# Mutations in an antibody Fv designed against a RelE/ParE family toxin

The target is a type II toxin-antitoxin system RelE/ParE family toxin from unclassified Chloroflexota.

Target sequence: MYEINLSKKVEKELKNLRRSQPKHASQVKEKIDSLAYNPRSQDSKKVITRPEYLRVDSGEYRIFYKVFDNRKEIEIYRVDPRKDAFRW

Starting Fv, numbered sequentially along each chain: VH: QVQLQQSGAELVKPGASVKLSCKASGYIDIYDYMQWVKQRPGQGLEWIGEIFPEDGETNYNQKFKGKATLTVDTSSSTAYMQLSSLTSEDSAVYYCANQLPSRTYWGQGTTLTVSS VL: DVVMTQTPLSLPVSLGDQASISCRSSQSLENDFGNSRLHWYLQKPGQSPKLLIYKASRRQSGVPDRFSGSGSGTDFTLKISRVEAEDLGVYFCSQDLDDDYTFGGGTKLEIK

All structures and binding outcomes here are computed predictions, and none has been measured experimentally.

## Trial 1. Light Asn31 and Phe33

Mutating light asparagine 31 to leucine and light phenylalanine 33 to histidine, both in CDR-L1, is predicted to impair binding, so the starting design remains the reference. Leu31 rests against target Glu11 but cannot form the hydrogen bond that Asn31 makes, a role that light Asn35 takes over. His33 loses the packing of Phe33 against target Leu6, Glu11, Leu14 and Arg18. A smaller, polar ring may suit this partly hydrophobic patch poorly, although either mutation could be responsible.

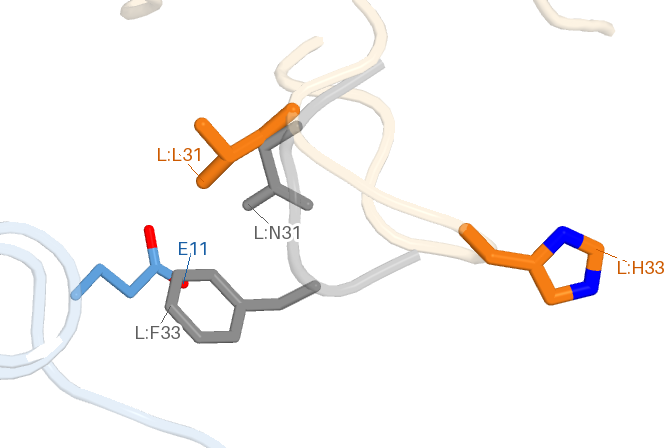
Light asparagine 31 to leucine and phenylalanine 33 to histidine near target Glu11 (blue), with old side chains (gray) overlaid on the pose of the new ones (orange). Dashes in these pictures mark polar contacts in a single prediction; the description keeps to bonds found in a majority of the models.

## Trial 2. Heavy Arg103

Changing heavy arginine 103 to threonine in CDR-H3 leaves the ranking about the same, and the mutation is not kept. Thr103 gives up a salt bridge to target Glu75, a hydrogen bond to Tyr77 and contact with Phe68. Relief of repulsion from target Arg71 may compensate, as may a new backbone hydrogen bond between heavy Tyr31 and target Arg78.

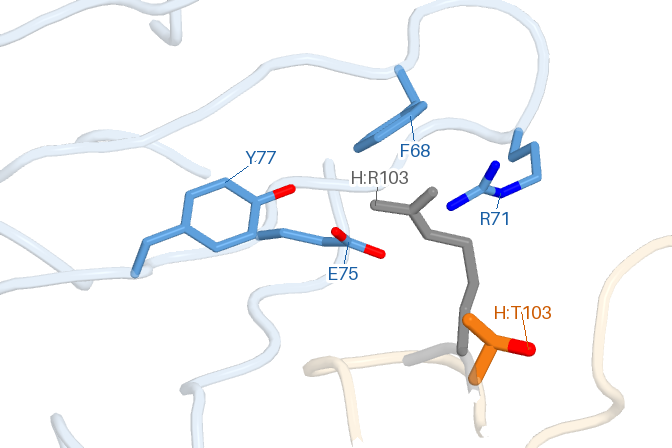
Heavy arginine 103 to threonine, with target Phe68, Arg71, Glu75 and Tyr77.

## Trial 3. Heavy Phe52 and Ser102

Heavy phenylalanine 52 to lysine in CDR-H2, together with heavy serine 102 to arginine in CDR-H3, ranks far worse and is discarded. The Fv docks differently: Lys52 pairs with target Asp69, whereas Phe52 lies against target Lys9. Arg102 only grazes target Glu3, losing the serine's contact with Asn5 and hydrogen bonding to Glu75. A positive charge beside Lys9, added bulk at position 102, or both may disfavor the original pose.

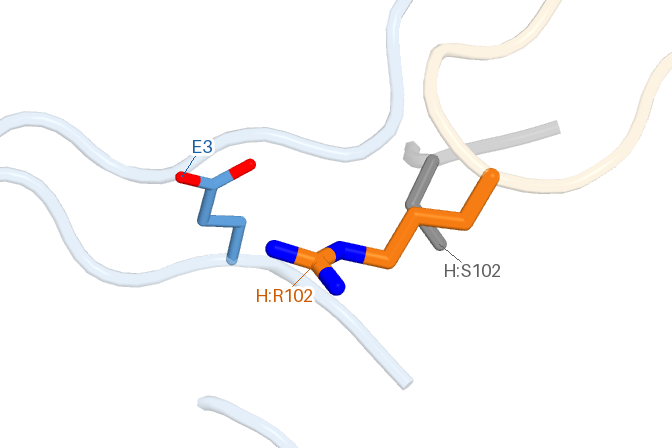
Heavy serine 102 to arginine near target Glu3, with the old binder overlaid on the new pose.

## Trial 4. Heavy Asp55

Mutating heavy aspartate 55 to glutamate in CDR-H2 has little effect on predicted binding, and the reference stands. Both acids form a salt bridge with target Lys9. The longer side chain also approaches the like charge of target Glu13, so its extra reach offers no evident advantage.

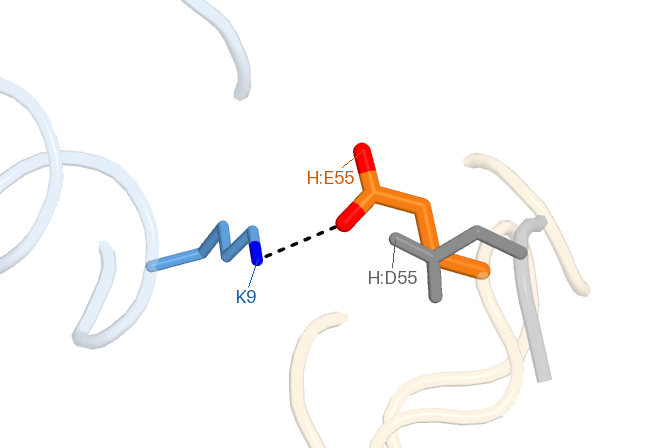
Heavy aspartate 55 to glutamate beside target Lys9.

## Trial 5. Heavy Glu54

Mutating heavy glutamate 54 to valine in CDR-H2 is predicted to improve binding, and this design becomes the reference. A salt bridge with target Arg78 gives way to packing against the same residue. Arginine offers a flat face and an aliphatic stem as well as a charge, and covering these may be worth more here than an ion pair that must compete with water.

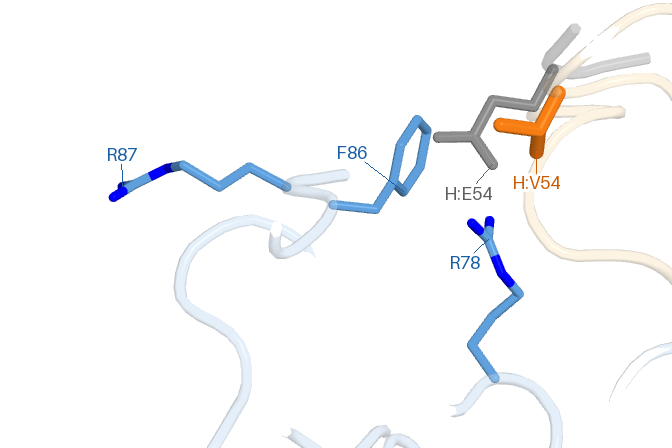
Heavy glutamate 54 to valine, with target Arg78, Phe86 and Arg87.

## Trial 6. Heavy Phe52

Changing heavy phenylalanine 52 to leucine gives a poorer predicted binder, so Phe52 stays. Leucine still touches target Lys9 but no longer reaches Arg78. The salt bridge from heavy Asp55 to Lys9 also disappears, along with a backbone hydrogen bond between light Asp96 and target Lys8. New salt bridges to Lys8 from heavy Glu50 and light Asp99 apparently fail to make up for the broad aromatic ring.

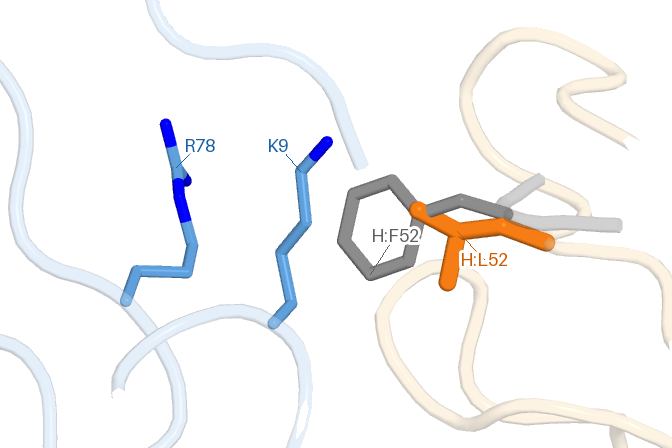
Heavy phenylalanine 52 to leucine, with target Lys9 and Arg78.

## Trial 7. Heavy Glu50

Heavy glutamate 50 to threonine, in CDR-H2, ranks about level with the reference and is not adopted. The salt bridge to target Lys12 is lost, as are the contacts of heavy Tyr33 with target Lys9 and Lys12. Heavy Val54 now touches Lys9, and light Leu97 gains a backbone hydrogen bond with target Lys8. Other binder acids around Lys12 may make this one dispensable.

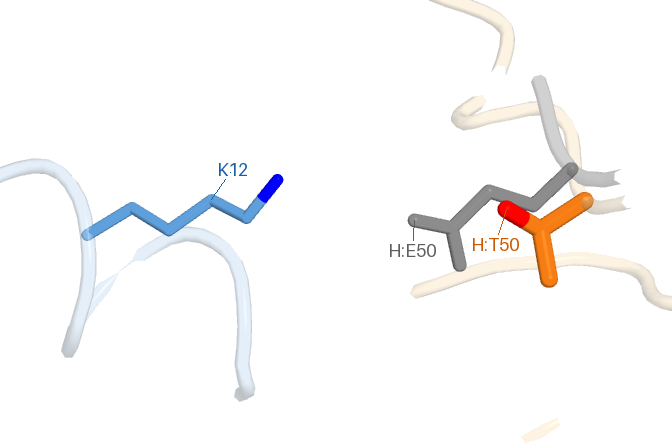
Heavy glutamate 50 to threonine near target Lys12.

## Trial 8. Heavy Phe52 and Glu57

Combining heavy phenylalanine 52 to leucine with heavy glutamate 57 to glycine, both in CDR-H2, ranks worse, and neither is kept. Leu52 again misses target Arg78, while glycine removes the salt bridges to target Lys9 and Lys12. Because Leu52 already ranks worse alone, the cost of losing Glu57 is uncertain.

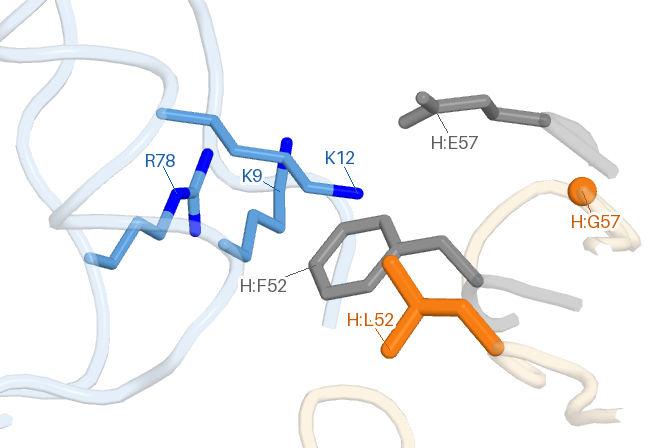
Heavy phenylalanine 52 to leucine and glutamate 57 to glycine, with target Lys9, Lys12 and Arg78.

## Trial 9. Heavy Pro101 and light Glu30

Combining heavy proline 101 to phenylalanine in CDR-H3 with light glutamate 30 to valine in CDR-L1 gives a better predicted binder, and both enter the reference. Phe101 keeps the proline's contacts with target Asn5, Leu6, Ser7, Glu75 and Tyr77 and extends to Ile76. Heavy Leu100 now meets Tyr77, and light Asp32 pairs with target Arg18. Fuller coverage of the target's strands is a plausible cause. Light position 30 makes no lasting contact in either form, but an indirect contribution cannot be excluded.

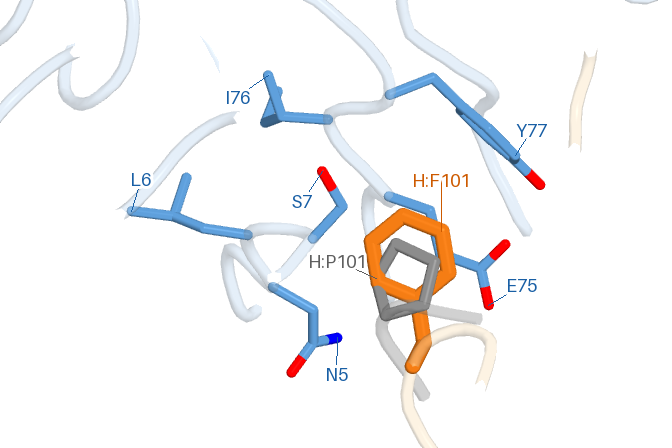
Heavy proline 101 to phenylalanine, with target Asn5, Leu6, Ser7, Glu75, Ile76 and Tyr77.

## Trial 10. Heavy Tyr33

Mutating heavy tyrosine 33 to glycine in CDR-H1 is predicted to impair binding, and the reference is unchanged. The tyrosine lies against target Lys8, Lys9 and Lys12, whose long hydrocarbon stems suit an aromatic ring. Glycine removes that packing and may loosen the loop. Heavy Glu50 also loses its salt bridge to Lys8.

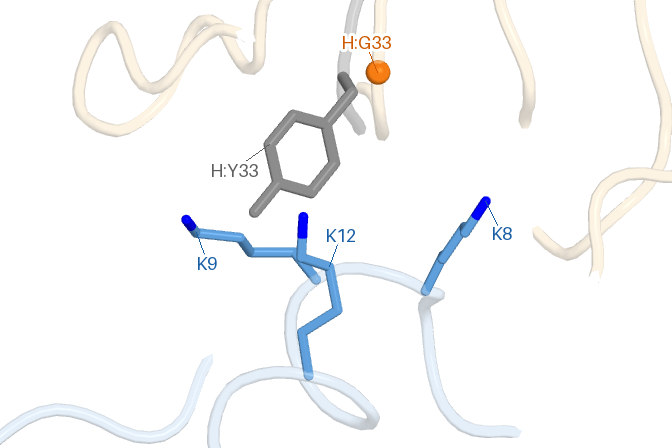
Heavy tyrosine 33 to glycine, with target Lys8, Lys9 and Lys12.

## Trial 11. Heavy Phe52

Heavy phenylalanine 52 to isoleucine ranks far worse and is dropped. Like leucine, isoleucine retains contact with target Lys9 and loses Arg78. Heavy Asp32 gains a hydrogen bond to target Ser7 but releases Lys8 and the Lys9 backbone, and heavy Glu50 no longer pairs with Lys8. Hydrophobicity alone seems insufficient here, and branching near the backbone may disturb neighboring residues.

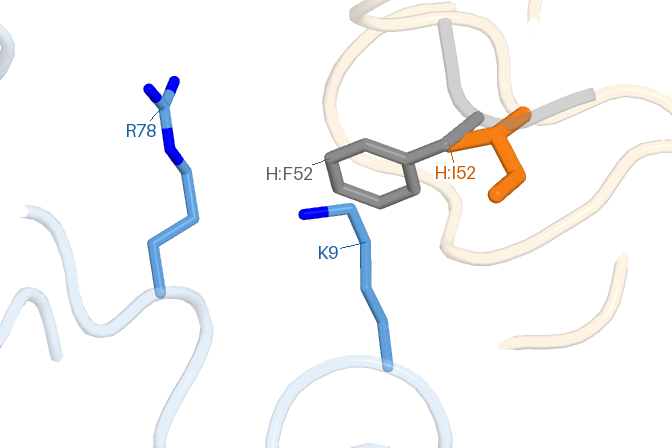
Heavy phenylalanine 52 to isoleucine, with target Lys9 and Arg78.

## Trial 12. Heavy Arg103

Changing heavy arginine 103 to tyrosine yields a poorer predicted binder, so Arg103 remains. Tyrosine avoids the like charge of target Arg71 but forfeits the salt bridge to Glu75 and finds no stable partner. Threonine loses that bridge without penalty in an earlier reference, so the contacts alone do not explain this result.

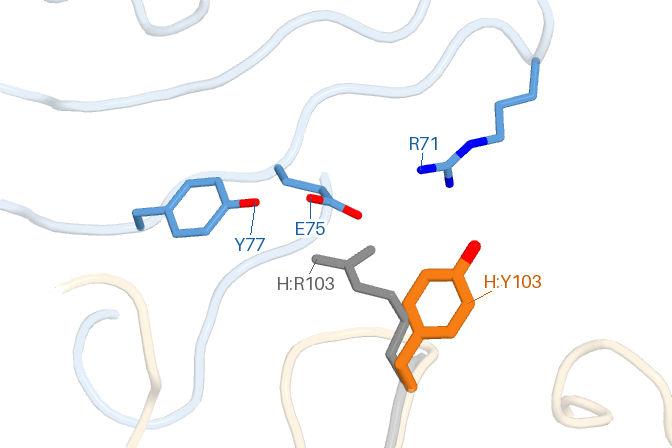
Heavy arginine 103 to tyrosine, with target Arg71, Glu75 and Tyr77.

## Trial 13. Heavy Phe101

Heavy phenylalanine 101 to methionine ranks worse and is not carried forward. Methionine touches the same target residues, Asn5 to Ser7 and Glu75 to Tyr77. Elsewhere, light Lys55 gains a hydrogen bond to Asn5 and heavy Glu50 loses its bridge to target Lys8. A rigid, flat ring may fit these strands more closely than a flexible chain does.

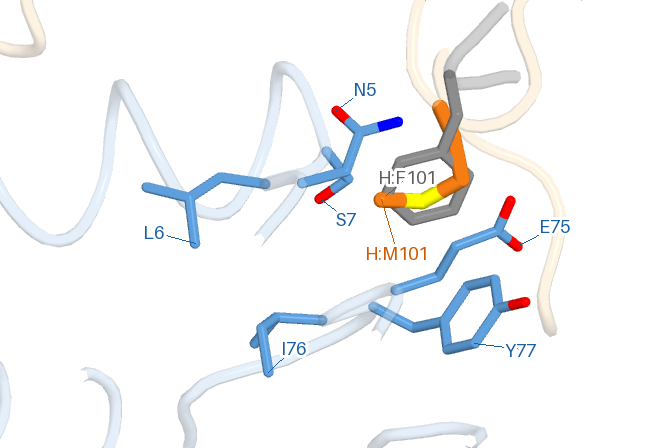
Heavy phenylalanine 101 to methionine, with target Asn5 to Ser7 and Glu75 to Tyr77.

## Trial 14. Heavy Tyr27

Mutating heavy tyrosine 27 to glutamate in CDR-H1 leaves predicted binding essentially unchanged, and Tyr27 is retained. Packing against target Arg50 becomes a salt bridge, while heavy Ile30 gains contact with Arg50 and loses target Tyr53. These ways of engaging the loop appear roughly equivalent.

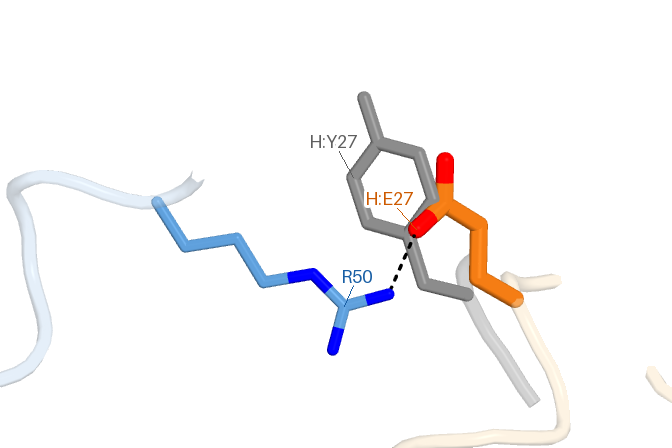
Heavy tyrosine 27 to glutamate beside target Arg50.

## Trial 15. Heavy Tyr33 and Phe101

Heavy tyrosine 33 to aspartate with heavy phenylalanine 101 to arginine is predicted to impair binding severely, and the reference stands. The pose shifts, leaving Asp33 only brushing target Lys8. Arg101 forms salt bridges with target Glu73 and Glu75, but sits near Arg71 and abandons most of the strand packing. Complementary charges seem a poor substitute for the rings, though the mutations' effects cannot be separated.

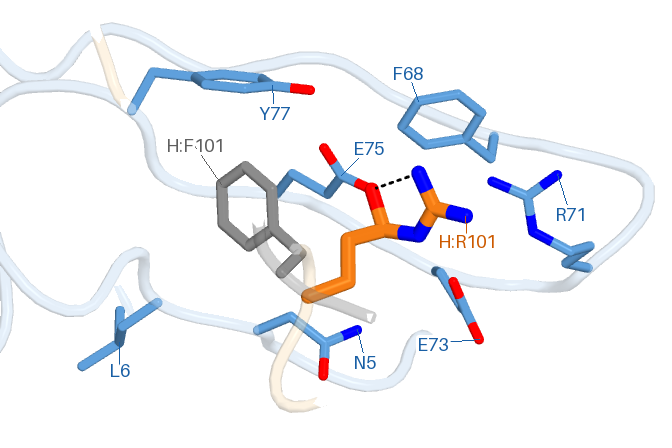
Heavy phenylalanine 101 to arginine, with target Asn5, Leu6, Phe68, Arg71, Glu73, Glu75 and Tyr77.

## Trial 16. Heavy Ile30

Heavy isoleucine 30 to glutamate, in CDR-H1, ranks better and becomes the reference. Glu30 preserves packing against target Tyr53 and Trp88, adds a hydrogen bond to Tyr53, and lies against Arg50 in a salt bridge. Heavy Asp29 gains a backbone hydrogen bond with Trp88. These additions apparently outweigh the nearby negative charge of target Glu52 and a lost contact between heavy Phe52 and target Arg78.

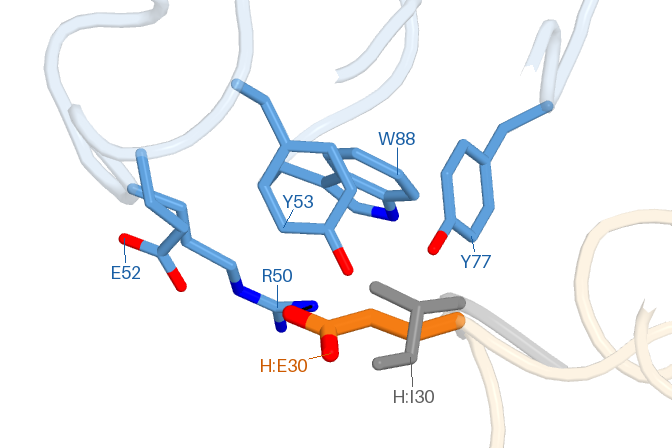
Heavy isoleucine 30 to glutamate, with target Arg50, Glu52, Tyr53, Tyr77 and Trp88.

## Trial 17. Heavy Glu30 and Phe52

Heavy glutamate 30 to isoleucine with heavy phenylalanine 52 to proline gives a far poorer predicted binder, and neither is kept. In a shifted pose, Ile30 touches only target Trp88, losing Arg50 and Tyr53, and Pro52 loses target Lys9. The reversal undoes the gain of trial 16, and proline may add to the cost by removing the aromatic ring and constraining CDR-H2.

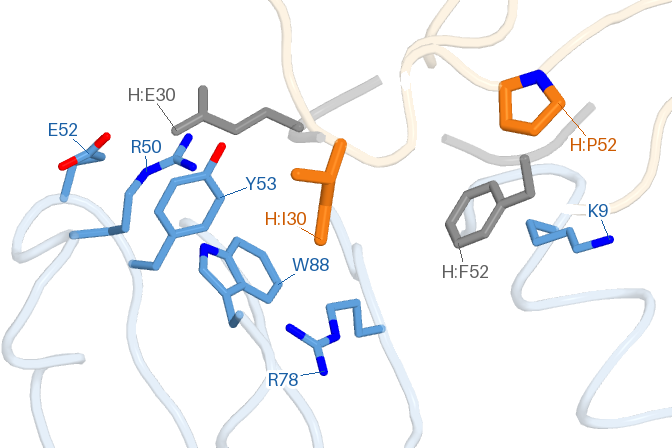
Heavy glutamate 30 to isoleucine and phenylalanine 52 to proline, with target Lys9, Arg50, Glu52, Tyr53, Arg78 and Trp88.

## Final design

The best design is the reference from trial 16, which ranks far better than the start and has a confidently predicted interface. It carries heavy isoleucine 30 to glutamate, heavy glutamate 54 to valine, heavy proline 101 to phenylalanine and light glutamate 30 to valine.

Final sequence: VH: QVQLQQSGAELVKPGASVKLSCKASGYIDEYDYMQWVKQRPGQGLEWIGEIFPVDGETNYNQKFKGKATLTVDTSSSTAYMQLSSLTSEDSAVYYCANQLFSRTYWGQGTTLTVSS VL: DVVMTQTPLSLPVSLGDQASISCRSSQSLVNDFGNSRLHWYLQKPGQSPKLLIYKASRRQSGVPDRFSGSGSGTDFTLKISRVEAEDLGVYFCSQDLDDDYTFGGGTKLEIK

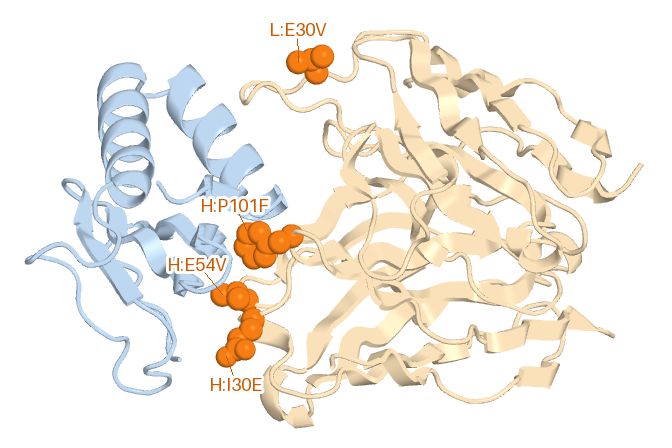
The final complex, with the target in pale blue, the binder in pale orange and side chains that differ from the start as orange spheres.

## What the predictions favor

The predictions favor aromatic rings at the main packing sites: heavy Phe101 across the target strands bearing Asn5 and Tyr77, and heavy Tyr33 and Phe52 against the lysine-rich helix around target Lys9. Light Phe33, near target Leu6 and Leu14, probably belongs with them, although it is never mutated alone. At heavy position 54, a small hydrophobic side chain against target Arg78 is preferred to glutamate.

Acids complement the surrounding basic surface. The clearest case is heavy Glu30, which adds polar bonds to target Arg50 and Tyr53 without sacrificing packing. Heavy Asp55, heavy Glu57 and light Asp99 pair with the helix lysines, though not every salt bridge is needed, since heavy positions 50 and 103 each tolerate threonine.

The predictions disfavor aliphatic replacements for heavy Phe52 or Phe101, glycine at heavy position 33 and tyrosine at heavy position 103. Variants that trade the heavy rings at 33, 52 or 101 for charges, tested only as paired mutations, change the pose and rank far worse even when new salt bridges form.